Q: The target is selenoprotein M from Polyphaga, and the binder is a nanobody.

Target: MKAYLVSVLFVLIIHSSTSDQSKSIVRARVDSCAGCQLNRLAEVRAFIYEDIPKYENVEWKKIQGHPPELIFFNEADEEVERHLLEKLNRQACNKLLEKRGFKLKDSNEIGKEL

Starting nanobody: EVQLVESGGGVVQPGGSLRLSCAASGFLIRLSLMYWYRQAAGIERELIAAISLRGRTGYVDSVKGRFTISRDNSENTMYLQMNSLRAEDTGLYYCARPVKLSSRARPLESEIDSWGQGTLVTVSS

Predicted complex (target, then binder):
């Protein structure tokens, strides 16, 4: 009886916490190796090498031997979501960031007179 | 492989309108600076319009107020709406992608890594 009640409370707390934390996402980090496994994932490699630098508040942490993962953090710098990228295409990788409101960097020169 | 394919060129009378398209493949157009250039016979290609990653637009004086650059990210396509066309607008129109985010308003041609084949616009009186 004791173990059952603790399990039910634990499940309820996890559901509530996850929902609230997803609304507070402020930054993201991609963890991956720079070559090896990544070289076999052409679309994910293109996302990491070419697209990640174009986003505000997104960084790439190079970790030898690490499979590509996208991690979201709240204002308290706590991890709130983690996504394996291995099976995603480039568009799906970008949509993870877009759906969470991450903005692209913009050129200060565009909008000035040409 | 990166590809840019322009279309929509044709023959129009002065004062007419055309809409050019630039279909992109091999990259996401919303994640790139994009440019329109044109080339009249016997002169260098000239930059005429630009659109940034966040949708800011820029135009040279000769087309400002007449041309509008836009894009449709779901079709991975950039557009140039050309209104009030003049004989001086005759030429080949190219879309272009730079190698990286440019720090200057007018990129050097060496900073362009991809060009389309061009689409011919003829404004005949």

Where do they meet?

A: The modelled site includes helical stretches of the target around Glu50 to Lys54 and Arg90 to Glu98, the loop residue Tyr55, and most of the tail from Lys103 to Leu114. Numbering is sequential along each chain, with no antibody scheme. All structures and binding effects here come from computation, not measurement.

Q: The first design is T57L/S103Y. Thr57 in CDR2 grazes target Ile110 and Gly111, and Ser103 in CDR3 grazes target Glu109. Is the pair likely to harm binding?

A: No, it is likely neutral, so the starting nanobody remains the parent, the best design so far. Leu57 keeps the same light contacts, while Tyr103 rests against target Ser107 and makes a backbone hydrogen bond to it. Binder Lys100 also gains a salt bridge to target Glu50, yet the additions bring no clear predicted benefit.

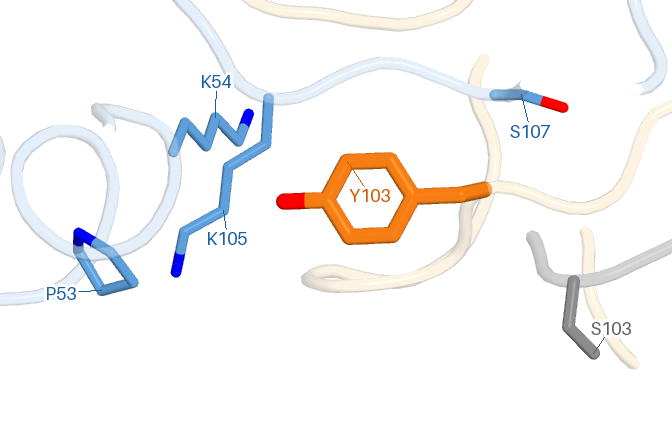
S103Y near target Lys54, Lys105 and Ser107, with the parent laid onto the new pose, the old side chain gray, the new one orange and target residues blue. Here and below, any dashes link polar atoms that lie close in one sampled model; a bond that most other predictions lack is treated as absent in the text.

Q: Leu31 in CDR1 packs against target Asp51 and Leu104 and makes a backbone hydrogen bond to target Lys54. Binder Gly58 brushes target Ile110 and Leu114. Would L31H/G58A disrupt binding?

A: Yes, predicted binding weakens, and no reliable pose emerges. Polar histidine may replace leucine's packing poorly, or the added methyl at 58 may crowd the target's tail.

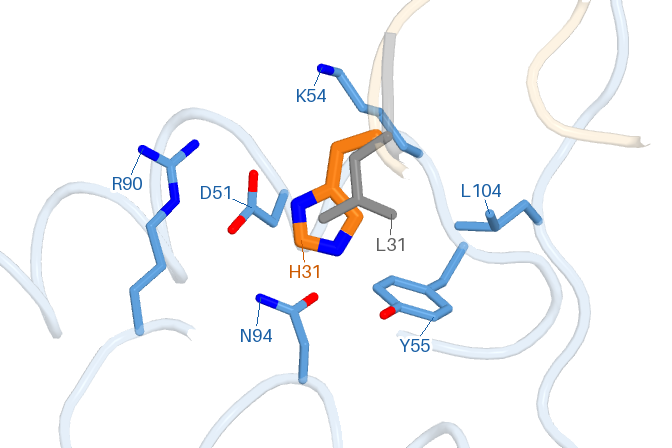
L31H laid onto the parent's pose, beside target Asp51, Lys54, Tyr55 and Leu104.

Q: L31R/R104Y replaces the same leucine along with binder Arg104, which has no steady target contact. Is binding gained or reduced?

A: Reduced, in the prediction. The placement is too uncertain to assign contacts. Losing leucine's hydrophobic packing is a plausible cause, though R104Y may contribute.

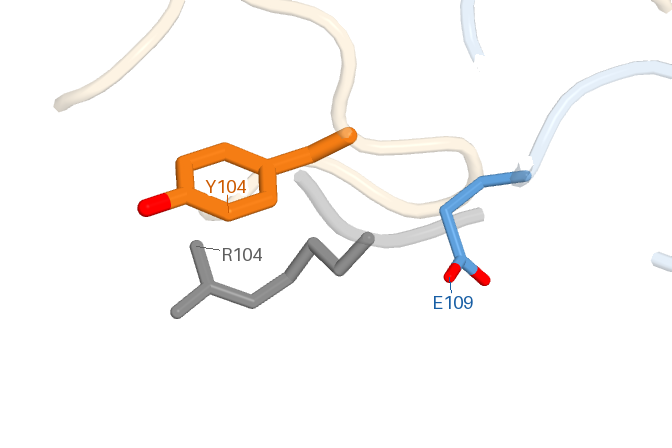
R104Y laid onto the parent's pose, near target Glu109.

Q: Binder Arg30 lies against target Glu98 in a salt bridge, and binder Ser102 just reaches target Ser107. How does predicted affinity respond to R30S/S102I?

A: It rises, and this design becomes the parent. Ser30 only skims target Leu104, and Ile102 still just reaches target Ser107. These contacts don't explain the gain, and neither change can take the credit alone.

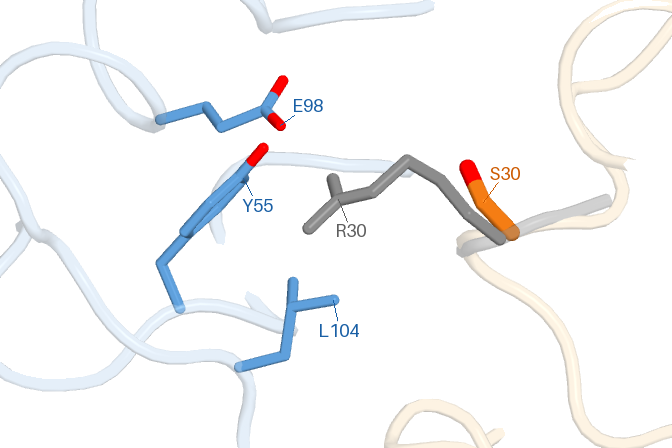
R30S near target Tyr55, Glu98 and Leu104.

Q: Val99 in CDR3 makes no lasting contact with the target. Does V99R favour or disfavour binding?

A: It favours predicted binding and is carried forward. Arg99 packs against target Glu50. The longer side chain probably spans a gap that valine cannot, and its positive charge suits an acidic neighbour, although no salt bridge is modelled.

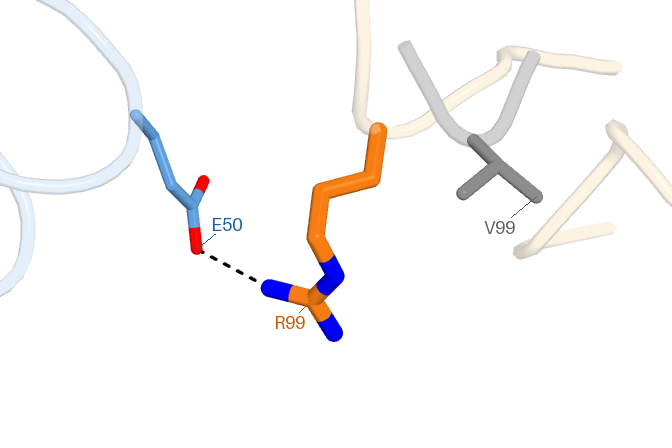
V99R beside target Glu50.

Q: In this parent, binder Leu31 also packs against target Tyr55, and binder Leu101 lies against target Lys54 and Lys105. Is L31K/L101E likely to be harmful?

A: Yes, likely very harmful. Lys31 keeps the backbone bond and gains a salt bridge to target Glu98, but trades packing with target Asp51 for Asn94. Glu101 only grazes target Lys54. Glutamate might seem a good partner for two lysines, but leucine may serve better by covering their hydrocarbon stems. Either change could account for the loss.

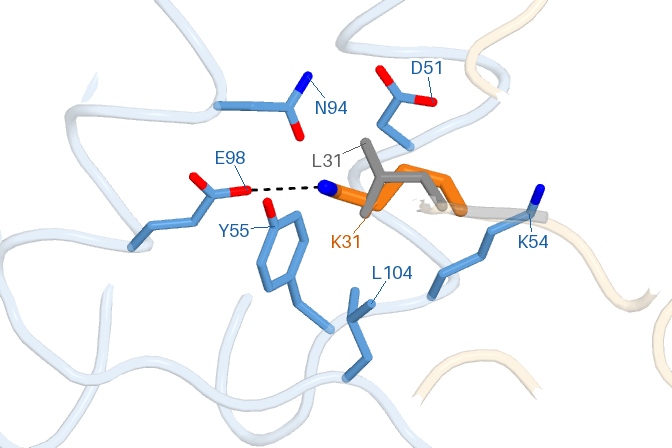
L31K among target Asp51, Lys54, Tyr55, Asn94, Glu98 and Leu104.

Q: Binder Leu33 rests on target Asn108, and binder Thr57 still brushes target Ile110 and Gly111. Would L33G/T57L disrupt binding?

A: Yes, severe disruption is predicted, with no dependable pose. T57L appears earlier in a neutral pair, so suspicion falls on L33G. Glycine removes the side chain supporting the target's tail and may loosen CDR1.

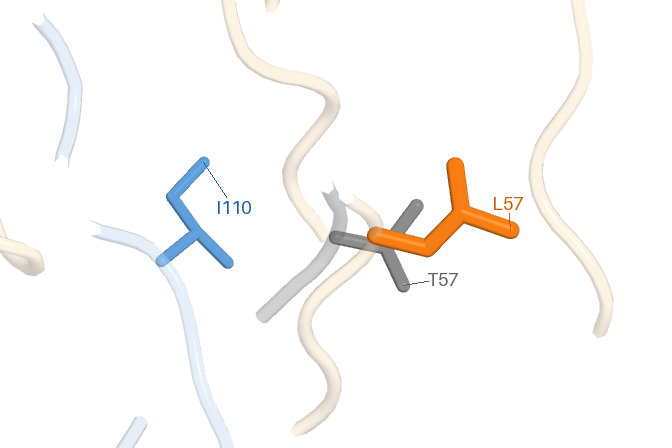
T57L beside target Ile110.

Q: Binder Ile102 makes a backbone hydrogen bond to target Asn108, and binder Ser103 pairs backbone to backbone with target Glu109. Is binding gained or reduced with I102H/S103Y?

A: Predicted binding is greatly reduced, and the nanobody has no clear placement. Two adjacent rings may upset the backbone pairing. Tyr103 is tolerated in the first design, which points toward His102 or the combination, though the parent differs.

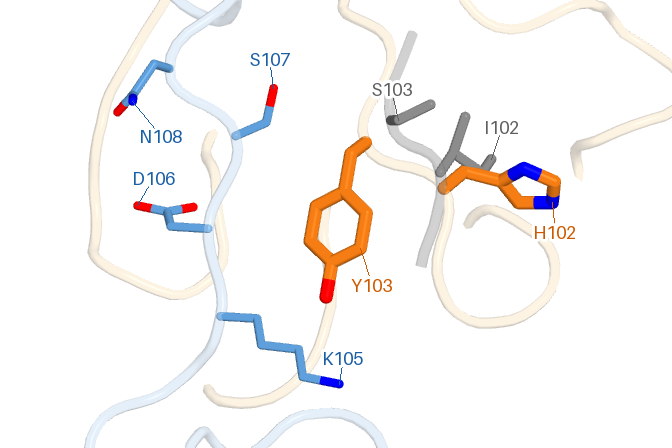
I102H/S103Y near target Lys105, Asp106, Ser107 and Asn108.

Q: L101I/S103R alters the leucine on target Lys54 and Lys105 and the serine paired with target Glu109. What happens to predicted affinity?

A: It holds about steady, and the parent stays. Arg103 keeps the backbone pairing and adds a salt bridge to Glu109, while Ile101 holds Lys54 but loses Lys105. Elsewhere, binder Ala105 gains target Ile110, and binder Leu31 loses target Tyr55. The gains and losses may cancel.

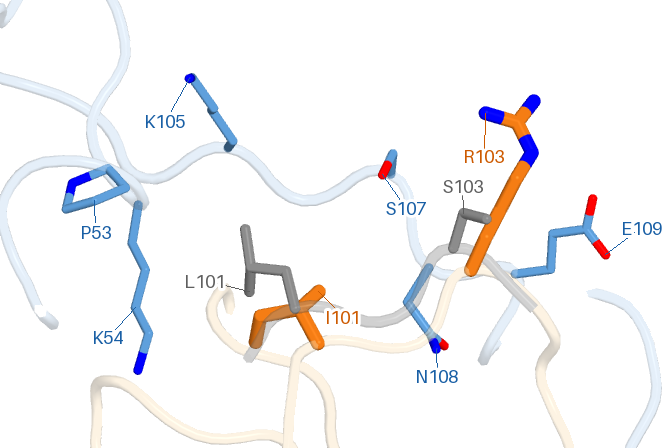
L101I/S103R near target Lys54, Lys105, Ser107 and Glu109.

Q: Leu28 in CDR1 makes only glancing contact with target Asn94. Comment on whether L28T favours binding.

A: It strongly disfavours predicted binding. Thr28 has no steady target contact, while binder Ala105 picks up target Leu114. The contacts don't account for so large a drop; perhaps leucine helps shape CDR1 in a way the smaller, polar threonine cannot.

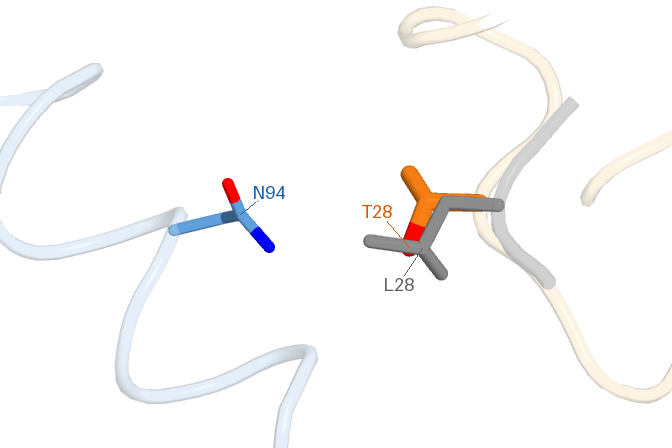
L28T near target Asn94.

Q: S103T changes only the serine whose backbone pairs with target Glu109. Is it likely to be harmful?

A: Yes, likely harmful. Thr103 makes a backbone hydrogen bond to target Ser107 instead, and binder Leu31 loses target Tyr55. Size alone seems an unlikely cause, since arginine and tyrosine appear here in neutral designs. Threonine branches right beside the backbone and may bias the loop's shape.

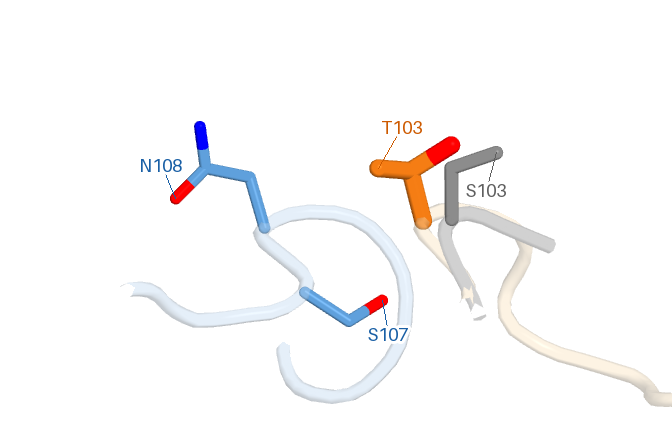
S103T beside target Ser107 and Asn108.

Q: Binder Ala105 packs against target Glu109, the backbone partner of binder Ser103. Would S103K/A105V disrupt binding?

A: Yes, modelled binding is badly disrupted, leaving no trustworthy pose. Since a long, positive arginine is tolerated at 103, crowding by the branched Val105 is the likelier cause, though it isn't isolated.

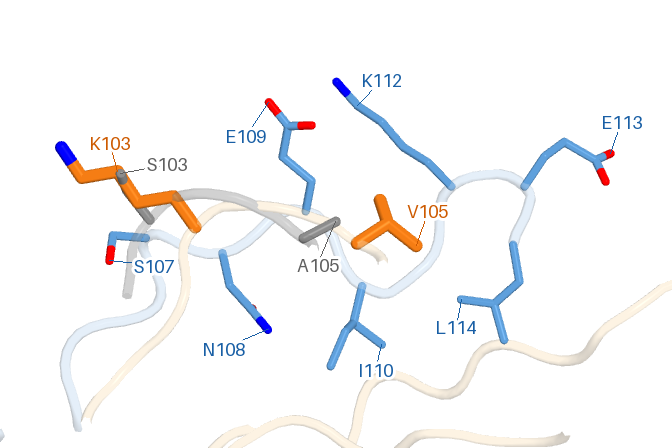
S103K/A105V near target Ser107, Glu109, Ile110 and Leu114.

Q: Binder Gly58 lightly touches target Ile110, Gly111 and Leu114, and binder Arg104 now makes a backbone hydrogen bond to target Asn108. Is binding gained or reduced with G58D/R104K?

A: Sharply reduced, by prediction, and the contacts are unresolved. Lysine preserves the charge at 104, whereas aspartate at 58 adds bulk and charge beside hydrophobic target residues. Both designs that replace Gly58 fare worse, which hints that space there is tight.

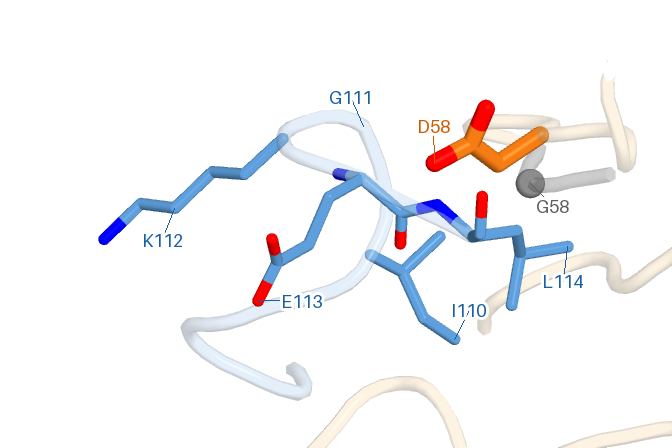
G58D near target Ile110, Gly111 and Leu114.

Q: Binder Leu31 sits against target Asp51, Tyr55 and Leu104, and binder Leu53 against target Lys54 and Leu104. Describe the effect of L31F/L53N on predicted affinity.

A: It falls steeply, and no convincing complex forms. The two leucines appear to make a hydrophobic cluster with target Leu104. Phenylalanine may be too bulky for it, asparagine too polar, or both.

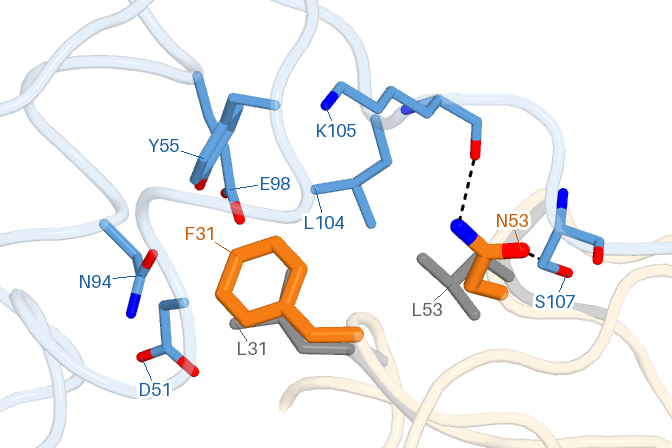
L31F/L53N near target Asp51, Tyr55, Leu104 and Lys105.

Q: In CDR2, Ala50 nestles against target Ile110 and Leu114. Binder Arg56 forms a salt bridge with target Asp106 and hydrogen bonds to the target backbone at Asp106, Asn108 and Ile110. Does A50W/R56S favour or disfavour binding?

A: It heavily disfavours computed binding, and the pose is uncertain. Serine lacks arginine's reach and charge, and tryptophan probably fills the space where the tail lies. Either could be enough.

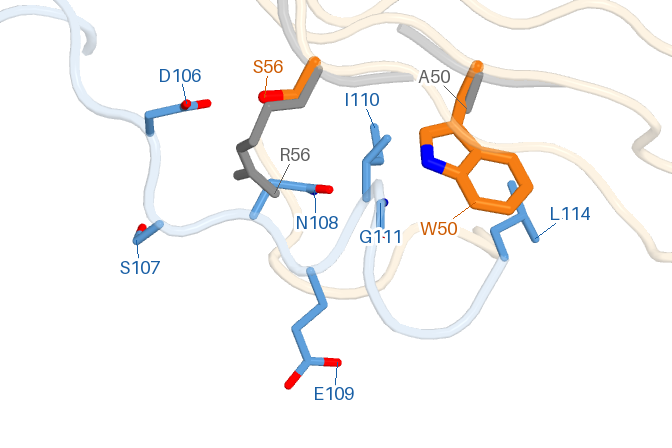
A50W/R56S laid onto the parent's pose, beside target Asp106, Asn108, Ile110 and Leu114.

Q: Binder Ser30 skims target Leu104, and binder Ile51 skims target Ile110. Is S30R/I51L likely to be harmful?

A: No, likely beneficial, and both changes are kept. Arg30 restores the salt bridge to target Glu98, while Leu51 stays in faint contact with Ile110. The bridge is a plausible reason, which would suggest that the earlier R30S/S102I gain comes from Ile102. However, position 30 never changes alone, and Leu51 may help by adjusting CDR2.

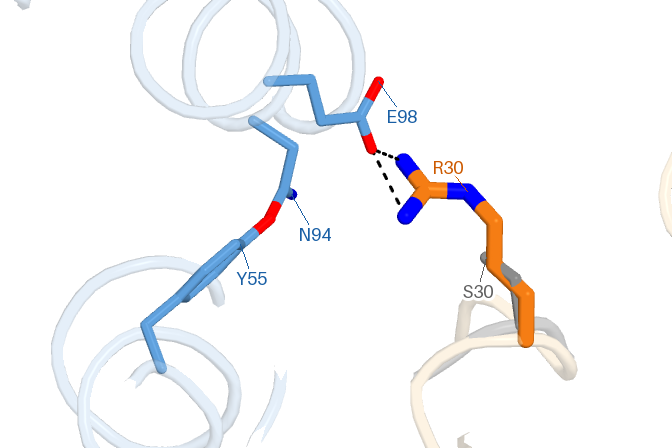
S30R near target Tyr55, Asn94 and Glu98.

Q: Which design ranks highest overall?

A: That last one, which differs from the start by I51L/V99R/S102I. Its predicted binding is far better than the start's, with moderate confidence in the modelled interface.

Its sequence: EVQLVESGGGVVQPGGSLRLSCAASGFLIRLSLMYWYRQAAGIERELIAALSLRGRTGYVDSVKGRFTISRDNSENTMYLQMNSLRAEDTGLYYCARPRKLISRARPLESEIDSWGQGTLVTVSS

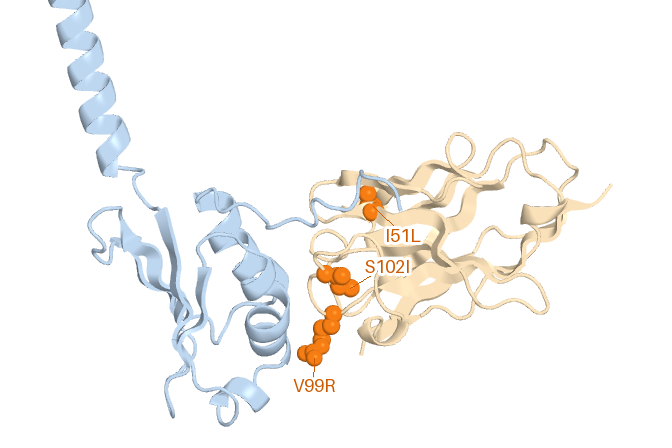
The final complex, with the target pale blue, the binder pale orange and the I51L/V99R/S102I side chains as orange spheres.

Q: What does this target want from a binder?

A: The predictions favour aliphatic packing flanked by arginines. Binder Leu31 and Leu53 share target Leu104, binder Leu101 covers target Lys54 and Lys105, and binder Leu28 meets target Asn94. Binder Arg30 pairs with target Glu98, binder Arg97 and Arg99 meet target Glu50, and binder Ser52, Arg54 and Arg56 hold target Asp106.

Along the target's tail, they favour small binder residues at 50, 58 and 105, with Leu33 and Ile102 retained. Binder position 103 works mainly through its backbone and accepts serine or arginine better than threonine.

They argue against polar, charged or aromatic replacements for the interface leucines, added bulk beside target Ile110 and Leu114, and shortening binder Arg56. The evidence is most direct at binder positions 28, 99 and 103, where changes stand alone; the rest is inferred from paired changes and modelled contacts.